# Designing a nanobody against bacterial acyl carrier protein

The target is bacterial acyl carrier protein: MEEREIREKVARVVKEKLGVEDDKIVDSAEYVKDLGADSLALVDIAMALEDEFGVKIPDEDINKITTIGATISYIKEHLG

The starting nanobody, numbered sequentially along its chain, is: DVQLVESGGGLVQPGGSLRLSCAASGRTDSIDPMGWFRQAPGKEREFIGAIPWKGDRTYYALSEKGRFTISRDNSKNTLYLQMNSLRPEDTAVYYCAARVRLELEGGYYNYWGQGTLVTVSS

Folding the sequences together gives this model.
Amino acid sequence: MEEREIREKVARVVKEKLGVEDDKIVDSAEYVKDLGADSLALVDIAMALEDEFGVKIPDEDINKITTIGATISYIKEHLG
Amino acid sequence: DVQLVESGGGLVQPGGSLRLSCAASGRTDSIDPMGWFRQAPGKEREFIGAIPWKGDRTYYALSEKGRFTISRDNSKNTLYLQMNSLRPEDTAVYYCAARVRLELEGGYYNYWGQGTLVTVSS
């Protein structure tokens, strides 16, 4: 899967779950600090990403996806 | 309009077990996911874990590996927290929370229960 497609799908999930504008979804954006997420929202997003990409995100890895950029990197690494 | 009511808290000895319940009422079909938090005296609120509406997976915060189990009964709109091997540091007010999509406000909002106190002491 191309990185551009990964980015588009991640942005869609984040926009849906957090209700943020597209221009806020940049690699450096922190879910909690910049996008207004709390721990429950992060779990919601992680589970949506699992469904979107067919990947598994172990509980211990959810803490590693703290930014949009980290999320994209994680998915690229785990798609296989 | 979602209301969450926790119950099942109380005094328990170290090593004991306790099961907390959270009954949801109102627009429960707008809820996804639900989860548990706790707050010990003088500490920040701590996330325990969450479960989506589908119930096909439960997420647990790393600090709670193996001692706590979250489950839900969608027919009763009730969330559960089974706590085993309790320790004095588990003493806290335990809160149920839910994410709710509010069509009129155009977003997701967290609703909280009143909390139920769990005291672990000999």

Every structure and binding outcome here is a computed prediction, with no measurement behind it.

## P33L/G35Y

In the binder's CDR1, P33 rests against target L40 and D44, while G35 grazes L40. True or false: P33L/G35Y strengthens binding. False; predicted binding gets weaker, and the starting design remains the current lead. No reliable pose emerges, so crowding near L40 is only a guess.

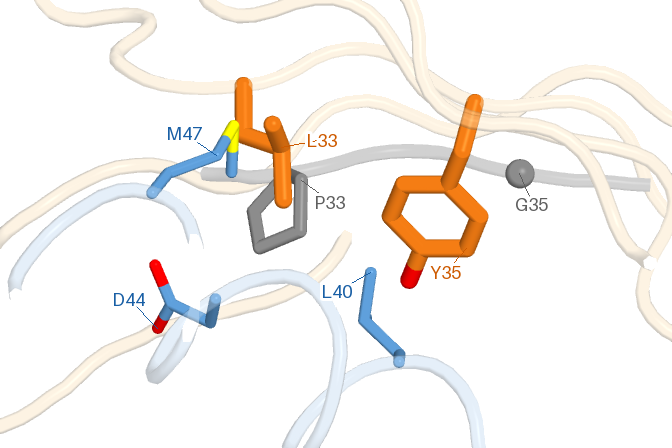
P33L/G35Y beside target L40, D44 and M47, with old side chains gray, new ones orange and target residues blue. Throughout, dashed lines are the polar contacts of just the one model drawn; only those that persist from model to model count as bonds in the text.

## D32L/Y59F

Binder D32 in CDR1 brushes target D44, and Y59 in CDR2 lies against target V43, D59 and I62. Tighter or looser after D32L/Y59F? Neither, really, in the prediction, so the lead stays. F59 keeps V43 and I62 but loses D59, while binder R101 gains a salt bridge to target E16. Gains and losses may cancel.

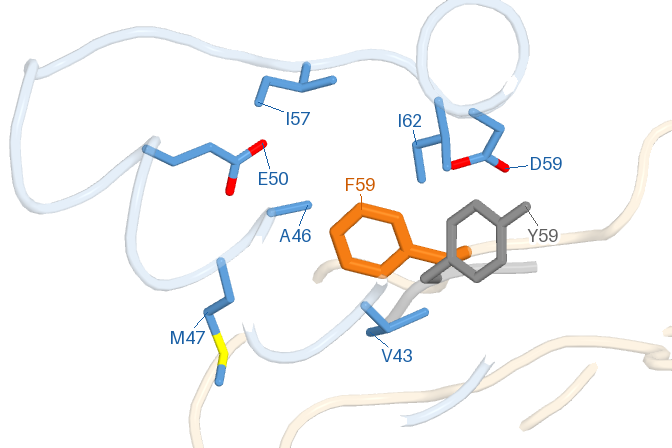
Y59F among target V43, D59 and I62.

## A50P/R57Y/Y59L

In CDR2, A50 and Y59 touch target V43, while R57 forms salt bridges with target E50 and D59 and hydrogen-bonds to the target's I57 backbone. Does predicted binding go down after A50P/R57Y/Y59L? Yes, steeply. The model cannot place this design reliably, but losing a positive charge beside acidic residues is a plausible cost.

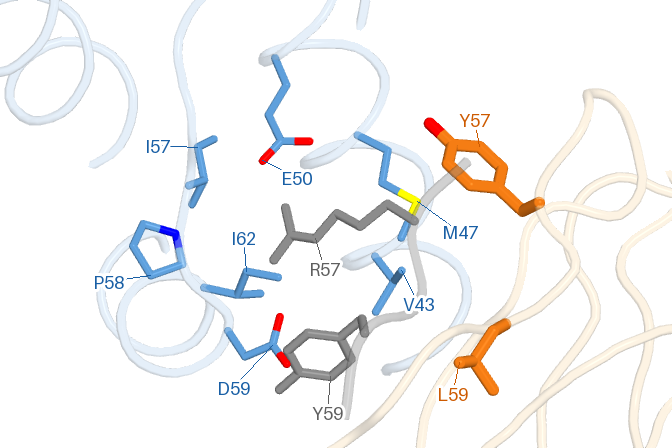
R57Y/Y59L overlaid on the earlier pose, near target V43, E50 and D59.

## G35L/R99V/R101L

R99 in CDR3 contacts target L40 and A41, pairs with D44 and bonds to the K17 backbone. Binder G35 skims L40, and R101 has no steady partner. True or false: G35L/R99V/R101L strengthens binding. False; predicted binding is far weaker, with no trustworthy pose. Valine lacks arginine's reach and charge, though the other mutations may contribute.

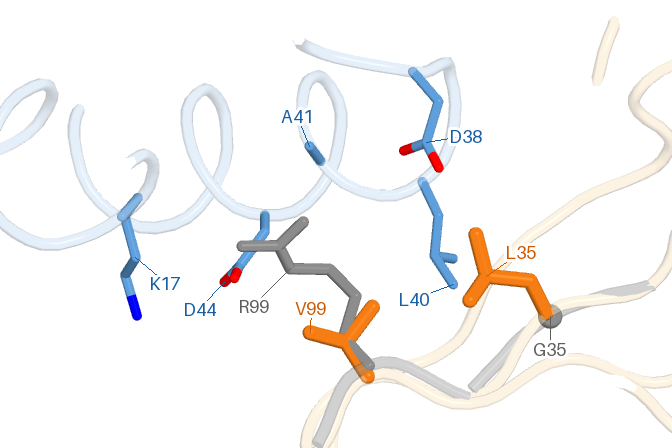
R99V/G35L overlaid on the earlier pose, near target K17, L40 and D44.

## R57H/Y59L/R99H

Binder R57 and R99 pair with target acids, and Y59 covers target V43 and I62. Tighter or looser after R57H/Y59L/R99H? Much looser, by prediction. The pose is too uncertain to read, but histidine, shorter and mostly neutral, probably replaces arginine poorly.

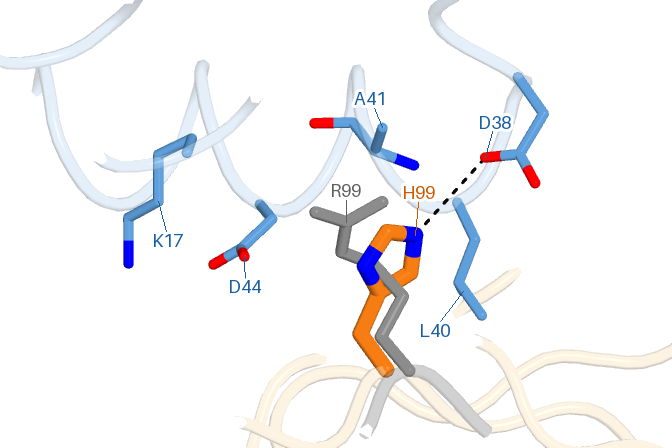
R99H near target K17, L40, A41 and D44.

## P33V/T58A

Binder P33 sits on target L40 and D44, and T58 in CDR2 grazes target D59. Does predicted binding fall after P33V/T58A? No, it rises sharply, and this design becomes the current lead. V33 meets target V43 and D44, A58 still grazes D59, and framework F37 gains contact with L40. A compact branched side chain may seat the binder better on this helix, although neither mutation is tested alone.

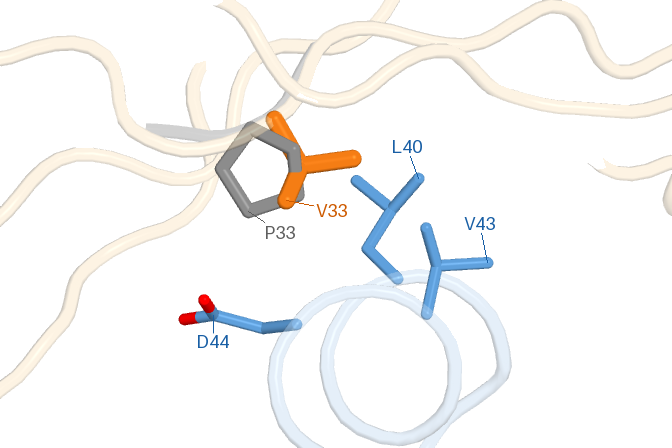
P33V beside target L40, V43 and D44.

## D32Y/V33L/N110D

In the current lead, D32 pairs with target K17 but lies near the like-charged D44. Binder V33 touches target V43 and D44, and N110 in CDR3 hydrogen-bonds to target D38. True or false: D32Y/V33L/N110D strengthens binding. False; computed binding weakens. Y32 bonds to D44 and L33 packs more widely, but D110 sets a negative charge beside D38. That repulsion and the lost K17 pairing may outweigh the added packing.

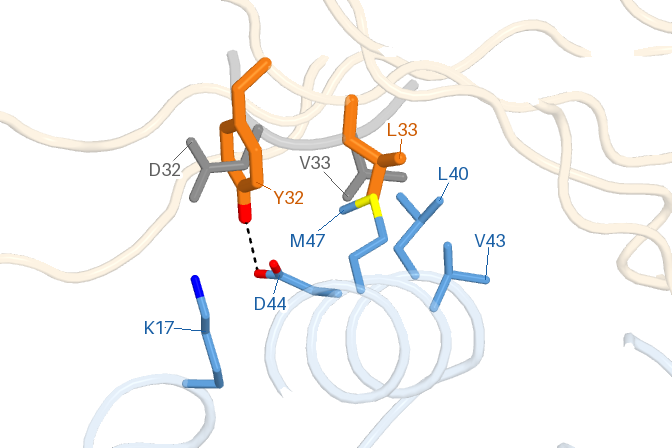
V33L/D32Y with target K17, L40, V43, D44 and M47.

## P52N/K54R/G107R

P52 in CDR2 touches target V43 and M47, while nearby K54 and CDR3's G107 have no lasting contact in this lead. Tighter or looser after P52N/K54R/G107R? Tighter, the model says, and all three mutations carry forward. N52 keeps M47, binder R57 now also meets M47, and framework F47 regains V43. Neither new arginine finds a steady partner, so the contacts leave the gain unclear; extra positive charge may suit this acidic target.

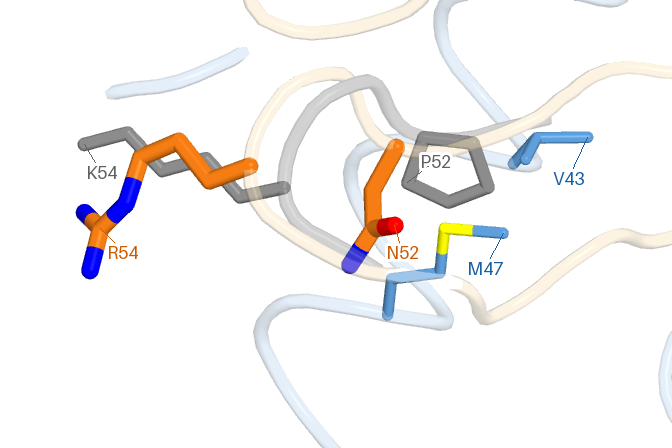
P52N/K54R with target V43 and M47.

## D32I/G35L/A97K/G106E

Binder D32 pairs with target K17, G35 and CDR3's A97 brush target L40, and G106 has no steady contact. Does predicted binding drop after D32I/G35L/A97K/G106E? Yes, greatly. There is no dependable pose to inspect, but the space around L40 may be too small for leucine and lysine.

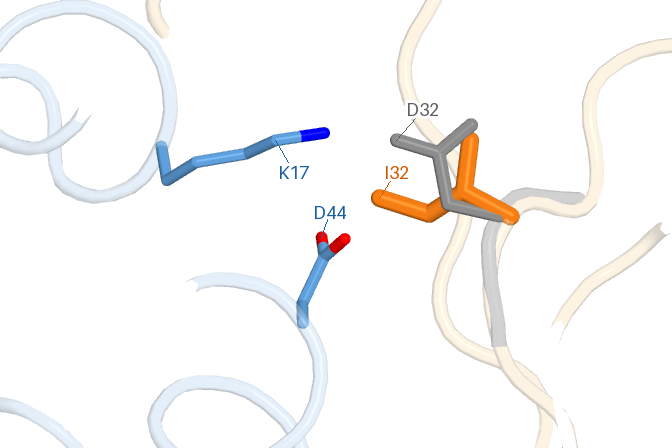
D32I overlaid on the earlier pose, near target K17 and D44.

## Y59K/A97L

Binder Y59 covers target V43, D59 and I62 and now hydrogen-bonds to N63, while A97 just reaches target L40. True or false: Y59K/A97L strengthens binding. False; modelled binding gets weaker. L97 settles against L40, and K59 engages target E50 and the I57 backbone. Meanwhile binder R57 gives up that backbone and D59, turning toward target D51. Lysine may be displacing an already well-placed neighbour.

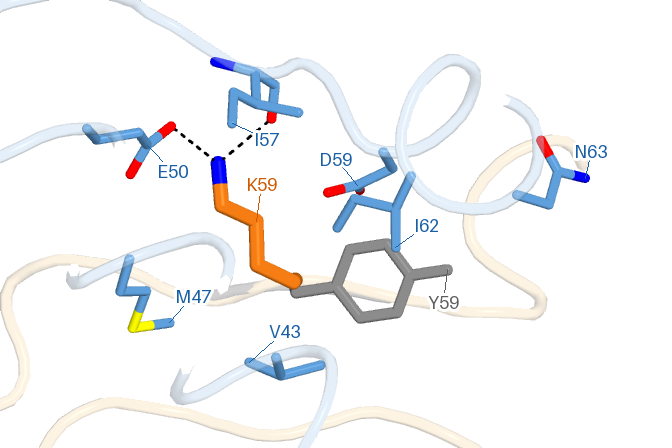
Y59K among target V43, E50, I57, D59, I62 and N63.

## D32K/R57V

Binder D32 pairs with target K17, and R57 holds target M47, E50, D59 and the I57 backbone. Tighter or looser after D32K/R57V? Far looser, as computed. K32 only skims target D44 and M47, and V57 hardly reaches M47. The salt bridges at both positions vanish, which likely explains the loss.

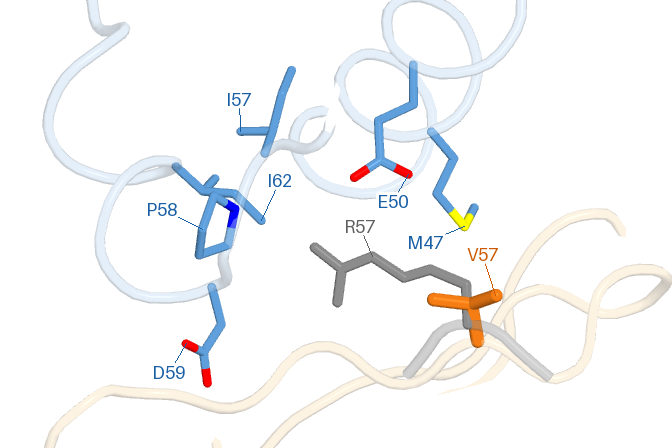
R57V near target M47, E50, I57 and D59.

## R57K/G106R/N110D

Binder R57 spans target E50 and D59, N110 bonds to target D38, and G106 has no regular partner. Does predicted binding go down after R57K/G106R/N110D? Yes, it does. K57 keeps target M47 and E50 but loses D59 and the I57 backbone, R106 finds no steady contact, and D110 again faces D38. Lysine's single charged tip may be unable to match arginine's broad hydrogen-bonding group, though repulsion at D38 could also account for the decline.

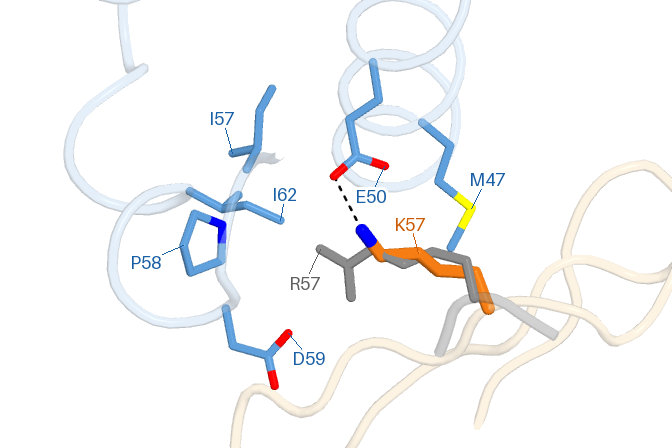
R57K near target M47, E50, I57 and D59.

## D32H/V33A/N52K

Binder D32, V33 and N52 meet target K17, D44 and M47, respectively. True or false: D32H/V33A/N52K strengthens binding. False; predicted binding is much weaker. K52 gains salt bridges to target E50 and D51, but the pose shifts: H32 leaves K17, A33 moves to M47, and framework F37 loses target S39. New charge pairs apparently cannot make up for the altered seating.

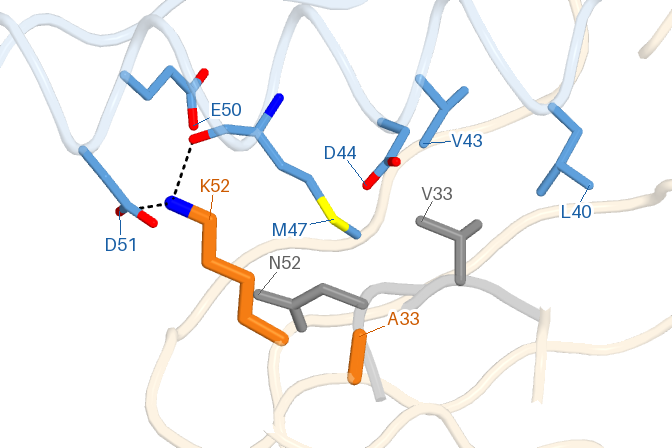
N52K/V33A with target D44, M47, E50 and D51.

## D32N/V33A/A58T/Y108H

Binder D32 and CDR3's Y108 both engage target K17, V33 rests on target D44, and A58 grazes target M47 and D59. Tighter or looser after D32N/V33A/A58T/Y108H? Much looser, in the model. N32, A33 and T58 make only glancing contacts, while H108 touches target E16 and K17 without tyrosine's hydrogen bond. A slacker hold around K17 and D44 is the likely cost.

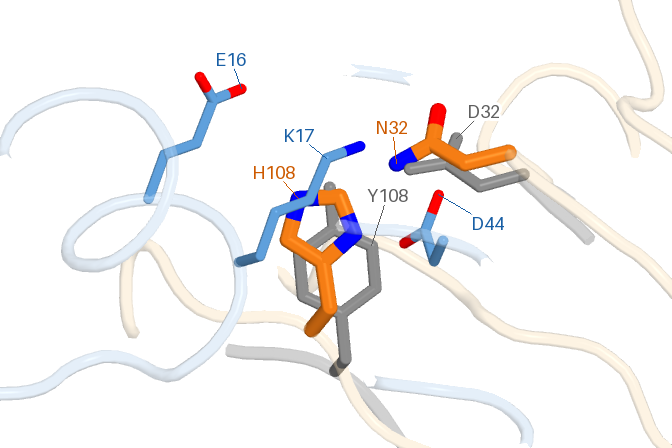
Y108H/D32N beside target E16, K17 and D44.

## D29S/S30G/D32S/Y109E

Binder D32 attracts target K17 while sitting close to the negative D44. D29 and S30 in CDR1 and Y109 in CDR3 make no steady contact. Does predicted binding fall after D29S/S30G/D32S/Y109E? No, it goes up instead, giving a new lead. S32 hydrogen-bonds to both K17 and D44, binder Y108 gains a bond to target E16, and the other new residues remain unengaged. Neutral serine plausibly serves both charges without repulsion, though the gain belongs to the mutations as a group.

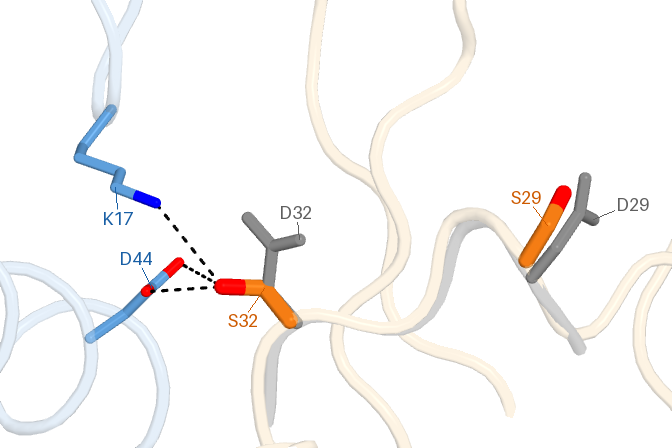
D32S/D29S with target K17 and D44.

## V33P/R54K/E109Y

In the current lead, V33 touches target L40 and D44, R54 pairs with target D51, and E109 has no steady partner. True or false: restoring the starting residues with V33P/R54K/E109Y strengthens binding. False; predicted binding weakens greatly. P33 keeps the same neighbours, but K54 loses D51, and hydrogen bonds to target N63 and E16 disappear. The missing salt bridge may matter, as may proline's constraint on the loop.

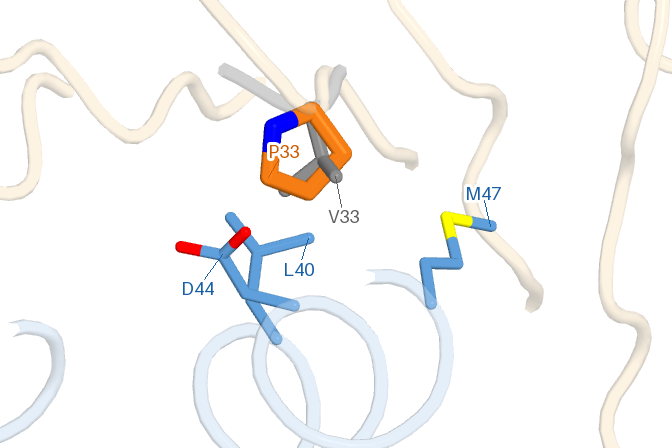
V33P beside target L40, D44 and M47.

## V33A/Y108H

Binder V33 lies on target L40 and D44, and Y108 contacts and hydrogen-bonds to target E16 and K17. Tighter or looser after V33A/Y108H? Looser, by prediction, so the lead stands. A33 loses L40, and H108 bonds to the E16 backbone but no longer to K17. The smaller side chains probably fit this surface less fully.

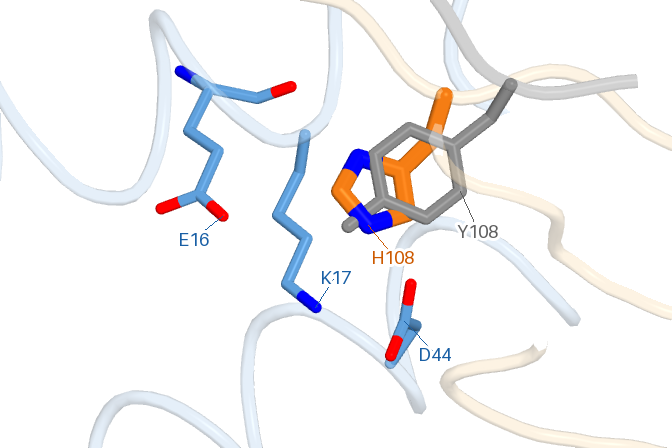
Y108H near target E16, K17 and D44.

## What does this target want from a binder?

The best design combines P33V/T58A, P52N/K54R/G107R and D29S/S30G/D32S/Y109E. Its interface is modelled with confidence, and it is predicted to bind far better than the start.

Its sequence is: DVQLVESGGGLVQPGGSLRLSCAASGRTSGISVMGWFRQAPGKEREFIGAINWRGDRAYYALSEKGRFTISRDNSKNTLYLQMNSLRPEDTAVYYCAARVRLELEGRYENYWGQGTLVTVSS

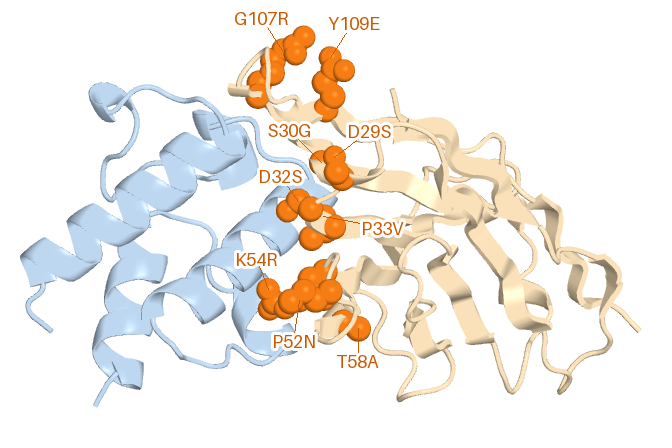
The final complex, with the target pale blue, the binder pale orange and side chains that differ from the start as orange spheres.

The predictions favor arginines facing the target's acids: binder R57 at E50 and D59, R99 at D44, R54 at D51, and R101 at E16. They also favor nonpolar cover for target L40, V43 and I62, supplied by binder V33, framework F37 and F47, and an aromatic ring at position 59. Neutral hydrogen-bonding side chains complete the interface, with binder S32 between target K17 and D44, Y108 at E16 and K17, and N110 at D38.

Designs fare worse in the predictions when they enlarge binder G35 or A97, replace R57 or R99, swap V33 for alanine, leucine or proline, put histidine at 108, or place an acid at 110. Since these mutations always come with others, each warning is an inference. Added contacts alone do not ensure stronger predicted binding, especially when they disturb the pose or a neighbour's salt bridges.